# Nanobody mutations against a Mycobacteroides ABM domain-containing protein

The target is an ABM domain-containing protein from Mycobacteroides.

Target sequence: MLNPDSVLAPVPPAAPPPRPSSTLVYVTGEVTAKLGAEETVWGQLNVLLERTRYDRGNLRYEIFRDAGDPGHFLVHQTWKTPQHLHRHLRSEPVARCIGAIRAAAQVPLALTVCDVQRAHTKPAPTGKRP

Starting nanobody, numbered sequentially along the chain: QVQLQESGGGLVQAGGSLRLSCAASGSTSSIKESGWYRQAPGKEREFVAGITNWGFPDYADSVKGRFTISRDNDTVYLQMNSLKPEDTAVYYCAASPKIVLGATDAYDYWGQGTQVTVSS

Predicted starting complex, target first:
Amino acid sequence: MLNPDSVLAPVPPAAPPPRPSSTLVYVTGEVTAKLGAEETVWGQLNVLLERTRYDRGNLRYEIFRDAGDPGHFLVHQTWKTPQHLHRHLRSEPVARCIGAIRAAAQVPLALTVCDVQRAHTKPAPTGKRP
Amino acid sequence: QVQLQESGGGLVQAGGSLRLSCAASGSTSSIKESGWYRQAPGKEREFVAGITNWGFPDYADSVKGRFTISRDNDTVYLQMNSLKPEDTAVYYCAASPKIVLGATDAYDYWGQGTQVTVSS
């Protein structure tokens, strides 16, 4: 052993495998294009829409353009599982489109992601909902 | 309101290994993505590795196969193997309540940084 304190420091646990989940994933994203890049962002969103239409596990992929601000867009997605969303986001064609959108956007692209519970028969815990 | 504390930085020879830890405290259940970034002198901060709350890792091309990101409860680890002098930088832990896909400056919470120095 050449340096037991630094090279033999406790090894972290092996990376756990991705946790399997059957939970639906609900995704929203908001994009505001840089001035003059509005059609570039819209075009890339349409490429994403067409590529995603047949991706395994996609249940919904919708793009919206703000009627009052042609540089402001919303994306709405639903996926069967987090694994399907992850595979989609890591695919090279999608990563290229996201990169192009990010370069043309005023602020970094961020996705609001929610795990969806089945709720047709169950209200929120403790009955605090009206 | 999340606080992040890095540890594990130091000096190591090329080819060596180092493990960084990032302990999160506060409203940690809101975190959806955690990551490691690095900044060398005179360069912009760059993505190194990220992990979602579901456990899905992602890596910069420059570190794939050498670095491993993992998490255990509120602690995120970066195992760095086969270190090169170009890995020398201040390493920052970051966290977000949103999925940011490793976008620089999209994270809401940042640690203070830990220095990693790889000598030739």

All structures and binding outcomes here are computational predictions, not measurements.

## Trial 1

Binding is evaluated for K32R, K98R, G102T and A103G, which together are predicted to help. In CDR1, Arg32 keeps the salt bridge to target Asp115 and adds side-chain contact and a backbone hydrogen bond at target Val113. In CDR3, Arg98 rests against target Ala110 and Leu111, as lysine does. Gly103 gives up alanine's contact with target Arg102, but binder Thr102 now meets that residue.

The pose shifts, and binder Thr102 and Leu101 both form backbone hydrogen bonds with target Leu109. This extended pairing may explain the gain, although no mutation can be credited alone. The variant becomes the current lead.

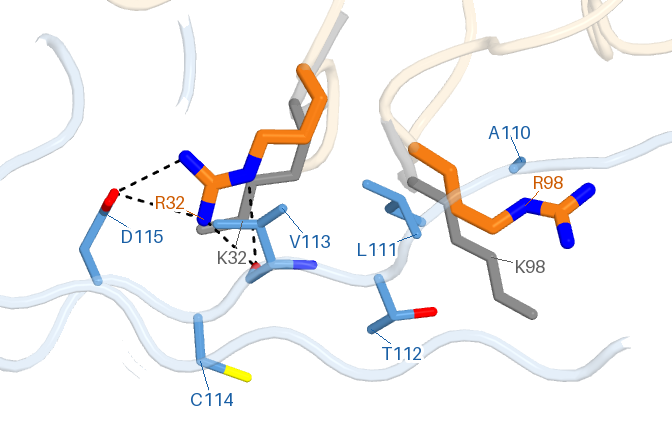
K98R and K32R beside target Ala110 to Asp115, with old side chains gray, new ones orange and target residues blue. Each close-up shows one of several predicted models, with close polar atoms joined by dashes; a bond that most other predictions lack is treated as absent in the text.

## Trial 2

The R32K, F56W and L101P changes seem to hurt predicted binding badly, and no reliable pose emerges. In the current lead, Leu101 touches target Ile98, Leu109 and Leu111 and pairs with the Leu109 backbone. Proline lacks an amide hydrogen and could disrupt that pairing. Tryptophan may also crowd the CDR2 site where Phe56 meets target Pro82, Gln83 and His86.

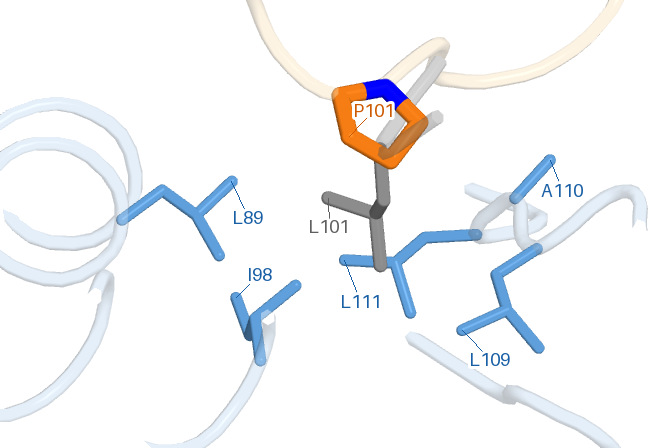
L101P overlaid on the earlier pose, near target Leu89, Ile98 and Leu109 to Leu111.

## Trial 3

With N53S, predicted binding comes out stronger than for the current lead. Neither asparagine nor serine at this CDR2 position makes a stable contact with the target, so contacts do not explain the gain. The pose shifts, perhaps because the smaller side chain lets the loop settle differently. Ser53 is carried forward.

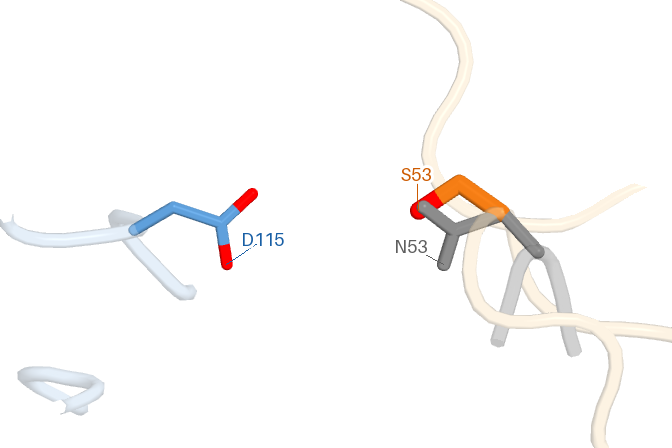
N53S shown with target Asp115.

## Trial 4

If we introduce R32W, G55D and R98G, we see far looser predicted binding, with no dependable placement of the nanobody. Trp32 cannot replace the salt bridge to target Asp115, and Gly98 has no side chain to lay against target Ala110 and Leu111. Asp55 adds charge where glycine only grazes target Pro18. Any of these could contribute.

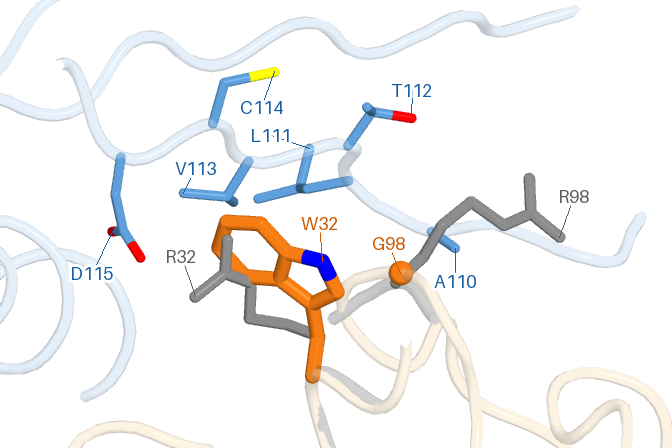
R32W and R98G overlaid on the earlier pose, beside target Ala110 to Asp115.

## Trial 5

Binding is evaluated for F56S, which is predicted to hurt severely and leaves the pose unresolved. The binder's Phe56 ring lies against Pro82, Gln83 and His86 on a target helix. Serine is small and polar and cannot cover the same surface. Because this mutation stands alone, it is good evidence that the ring helps anchor the modelled interface.

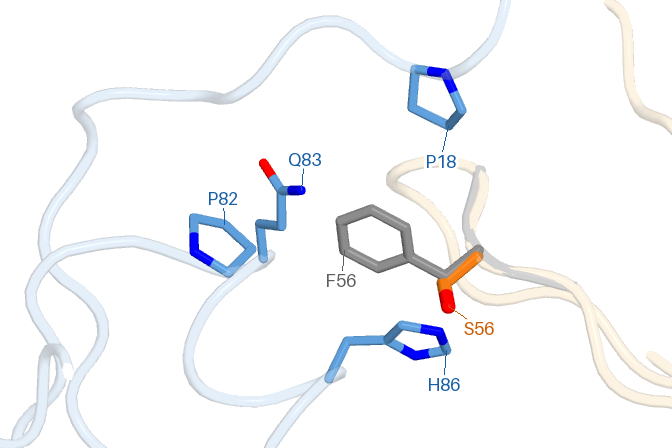
F56S overlaid on the earlier pose, near target Pro82, Gln83 and His86.

## Trial 6

The R32T, I99T and V100D changes seem to weaken predicted binding sharply, leaving no credible pose. Thr32 is short and uncharged, so it cannot reproduce arginine's link to target Asp115. Binder Ile99 pairs with target Leu111 through its backbone, and Val100 brushes target Leu109 and Ala110. Threonine could keep the backbone bond in principle, but added polarity and charge may suit this nonpolar stretch poorly.

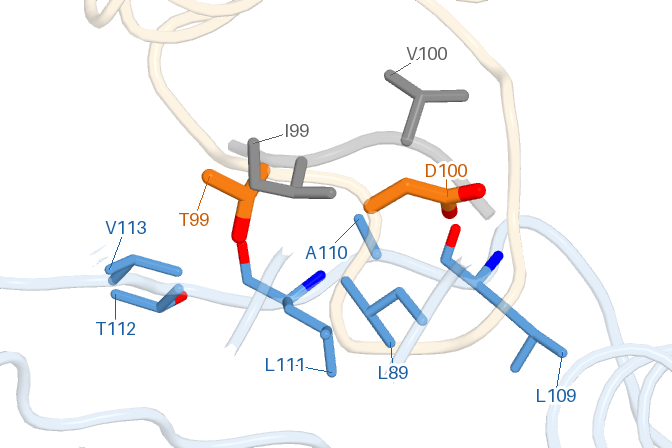
I99T and V100D overlaid on the earlier pose, along target Leu109 to Val113.

## Trial 7

With F56L, V100P, D105E and A106E, computed binding comes out much weaker than for the current lead, and the pose is uncertain. Leu56 remains hydrophobic but lacks the flat ring that meets the target helix. Pro100 constrains the CDR3 backbone between residues that pair with the target. The glutamates put longer, charged side chains where binder Asp105 and Ala106 touch target Pro108. These effects cannot be separated.

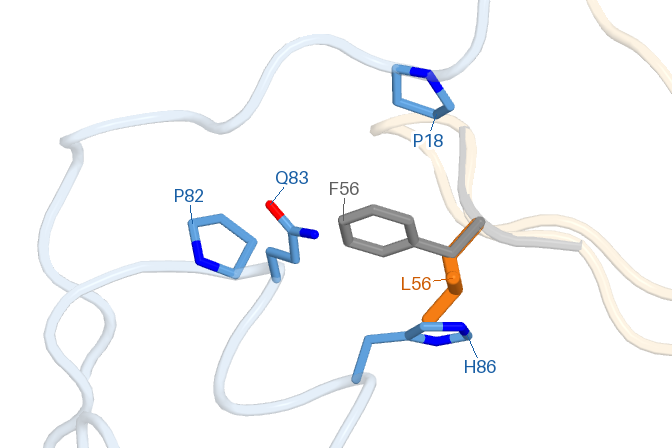
F56L overlaid on the earlier pose, near target Pro82, Gln83 and His86.

## Trial 8

If we introduce F56L, I99E, V100Q and D105L, the model gives much looser binding and no settled pose. The ring at binder position 56 is again absent. Glu99 and Gln100 make the segment facing target Leu109 to Leu111 more polar, while Leu105 removes a negative charge beside target Pro108. Leu56 is shared with the previous trial, but neither isolates it.

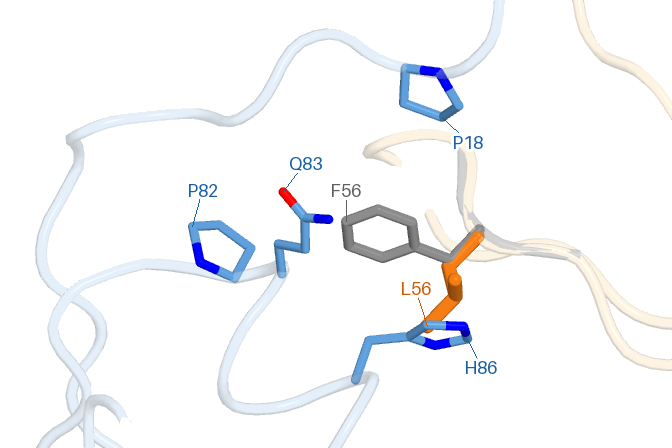
F56L laid onto the earlier pose, with target Pro18, Pro82, Gln83 and His86.

## Trial 9

Binding is evaluated for R32K, S53I, R98K and T102R, which together are predicted to hurt. A pose persists, though it shifts. Lys32 loses the salt bridge to target Asp115 and only skims target Val113. Lysine forms that bridge in the starting design, so the loss probably depends on the pose. Lys98 keeps arginine's contacts, and Ile53, like serine, has no lasting ones.

Binder Arg102 loses threonine's contacts with target Val107 to Leu109 and just grazes target Arg102, which may repel it. The backbone bonds from binder positions 101 and 102 to target Leu109 disappear, and framework Lys64 comes near the like-charged target Arg90. Binder Ile99 gains contact with target Val113, evidently too little to compensate.

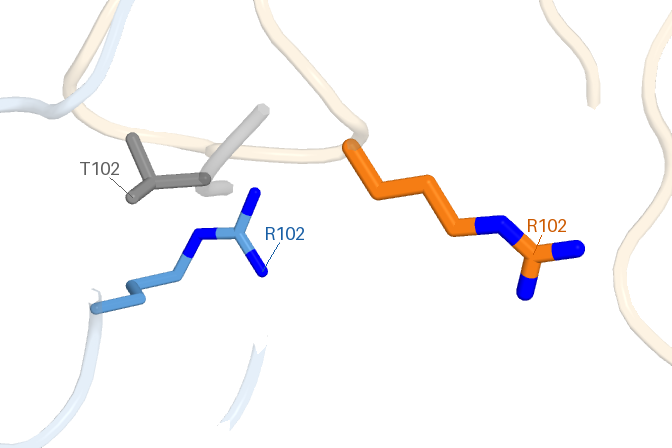
T102R beside target Arg102, with the old binder laid onto the new pose.

## Trial 10

The R32F, F56A and L101M changes seem to do major harm to predicted binding, and no trustworthy complex forms. Phe32 cannot pair with the charge of target Asp115, and Ala56 removes the ring, as serine does in trial 5. Those losses could suffice, so the trial says little about whether methionine can replace Leu101 against target Ile98, Leu109 and Leu111.

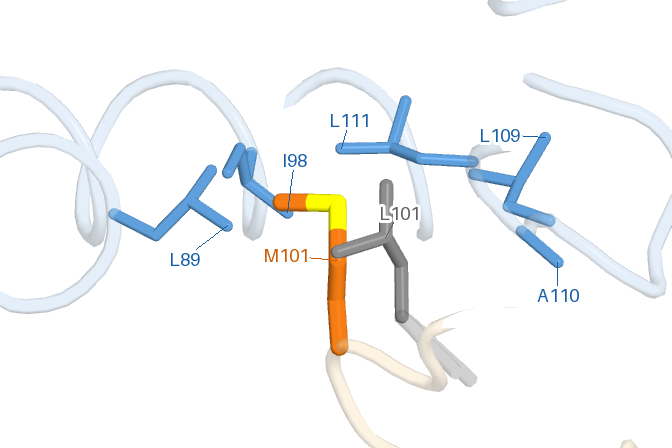
L101M overlaid on the earlier pose, near target Leu89, Ile98 and Leu109 to Leu111.

## Trial 11

With F56L, I99V and T102L, modelled binding comes out far weaker than for the current lead, without a well-defined pose. Valine is a conservative replacement at position 99, which pairs with target Leu111 through the backbone. Likelier causes are the missing ring at position 56 and the bulkier Leu102, which lacks threonine's hydroxyl beside the target Leu109 backbone.

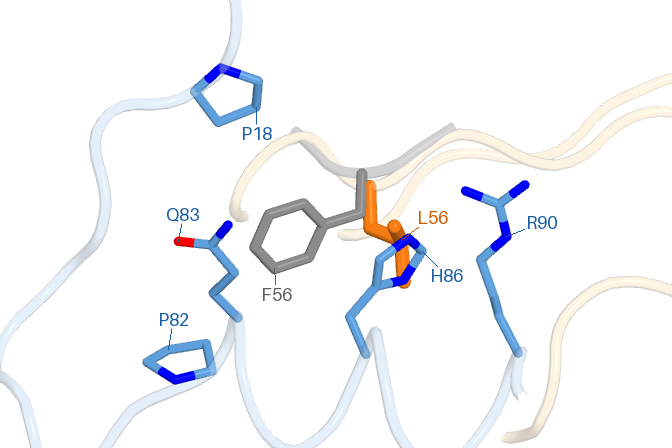
F56L overlaid on the earlier pose, near target Pro82, Gln83, His86 and Arg90.

## Trial 12

If we introduce W54V, G55Q, F56W and L101I, we see a steep fall in predicted binding and no convincing pose. Binder Trp54 spans target Pro82, Val113 and Asp115 and hydrogen-bonds to the last of these. Valine has neither that reach nor a side-chain donor. Gln55 and Trp56 add bulk to the same loop, while Ile101 moves a branch closer to the paired CDR3 backbone. The cause remains unassigned.

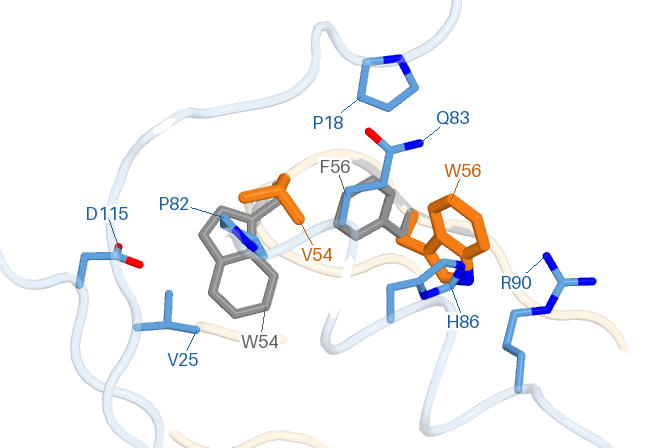
F56W and W54V overlaid on the earlier pose, near target Val25, Pro82, His86 and Asp115.

## Trial 13

Binding is evaluated for P57G, I99S and L101I, which are predicted to hurt greatly and yield no reliable pose. Binder Pro57 only lightly touches target His86, but its rigidity may position the neighboring Phe56. Ser99 and Ile101 alter residues that pair with the backbones of target Leu111 and Leu109, respectively. Loop shape may therefore matter even with the CDR2 aromatic residues intact.

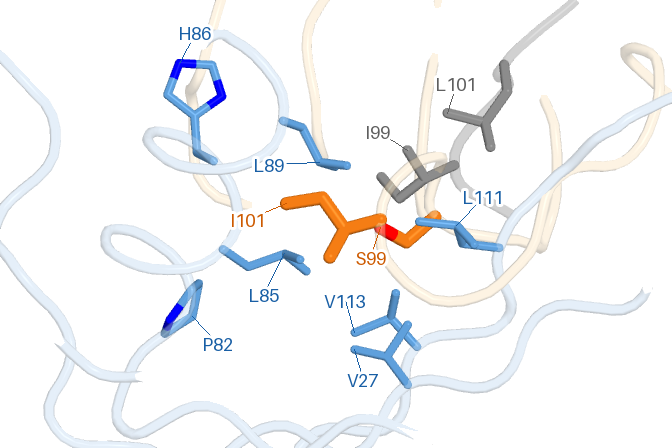
L101I and I99S overlaid on the earlier pose, near target Leu89, Leu111 and Val113.

## Trial 14

The F56Y, T102G and A106G changes seem to help predicted binding. Tyr56 preserves the ring contacts with target Pro82, Gln83 and His86. Gly102 gives up threonine's contacts with target Val107 to Leu109 but forms a backbone hydrogen bond with target Arg102. Gly106 retains only faint contact with target Pro108.

As the pose shifts, binder Asp105 gains a salt bridge to target Arg102, and Leu101 gains contact with target Ala110. The glycines may allow this rearrangement, though no mutation is isolated. This variant becomes the current lead.

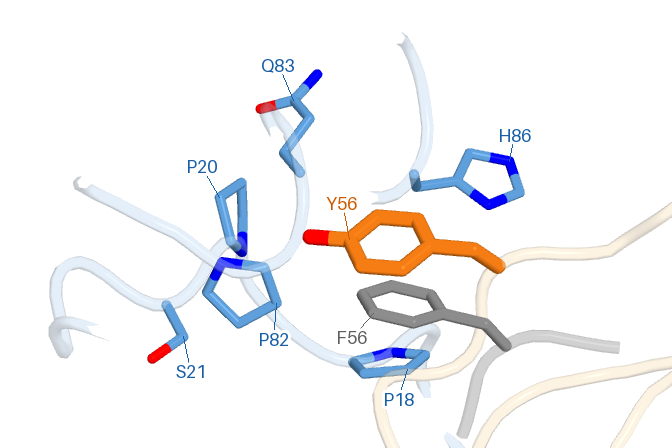
F56Y beside target Pro82, Gln83 and His86.

## Trial 15

With G102D, predicted binding comes out far weaker than for the current lead, and the pose is no longer defined. Aspartate might be expected to attract target Arg102, and the contacts do not explain the result. Binder Asp105 already pairs with that arginine, so another negative charge may crowd the site or distort the loop. Gly102 stays.

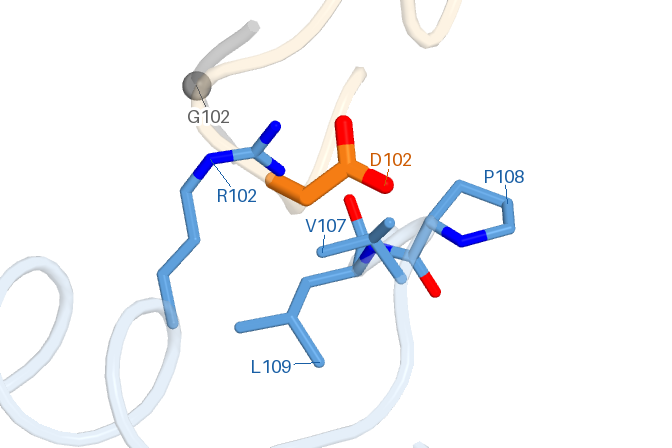
G102D overlaid on the earlier pose, near target Arg102 and Val107 to Leu109.

## Resulting design

The trial 14 variant is the best overall, with a confidently modelled interface and far better predicted binding than the starting design. It carries K32R, N53S, F56Y, K98R, A103G and A106G, with position 102 restored to glycine.

Final sequence: QVQLQESGGGLVQAGGSLRLSCAASGSTSSIRESGWYRQAPGKEREFVAGITSWGYPDYADSVKGRFTISRDNDTVYLQMNSLKPEDTAVYYCAASPRIVLGGTDGYDYWGQGTQVTVSS

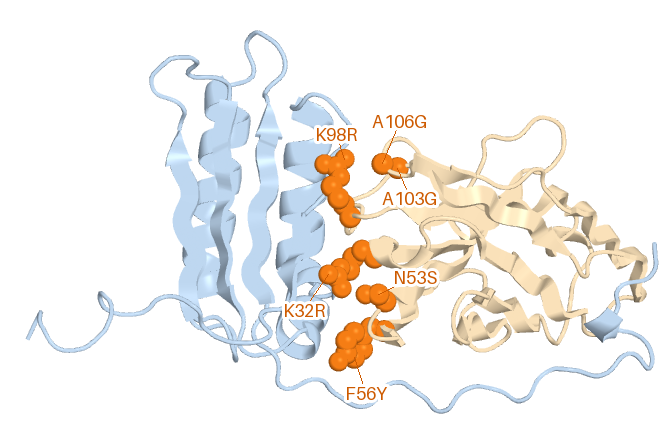
The final complex, with the target pale blue, the binder pale orange and side chains that differ from the start as orange spheres.

## What the predictions favor

On the target helix around Pro82, Gln83 and His86, the predictions favor phenylalanine or tyrosine at binder position 56. Serine alone is very damaging, and every combination with alanine, leucine or tryptophan there also fares poorly. Binder Trp54 links this helix to target Val113 and Asp115, and Ser53 is preferred to asparagine despite making no stable contact.

Along target Leu109 to Leu111, the favored CDR3 pairs its backbone through Ile99 and Leu101. Arg98 lies against target Ala110 and Leu111, and the nonpolar Leu101 side chain also reaches target Ile98. Complementary charges surround these contacts: binder Arg32 with target Asp115, Asp58 with target Arg90, and Asp105 with target Arg102.

At binder position 102, the predictions favor glycine or threonine and argue against aspartate. Combined mutations also suggest, less firmly, avoiding arginine or leucine there, loss of the positive charge at position 32, and proline or polar replacements at positions 99 to 101.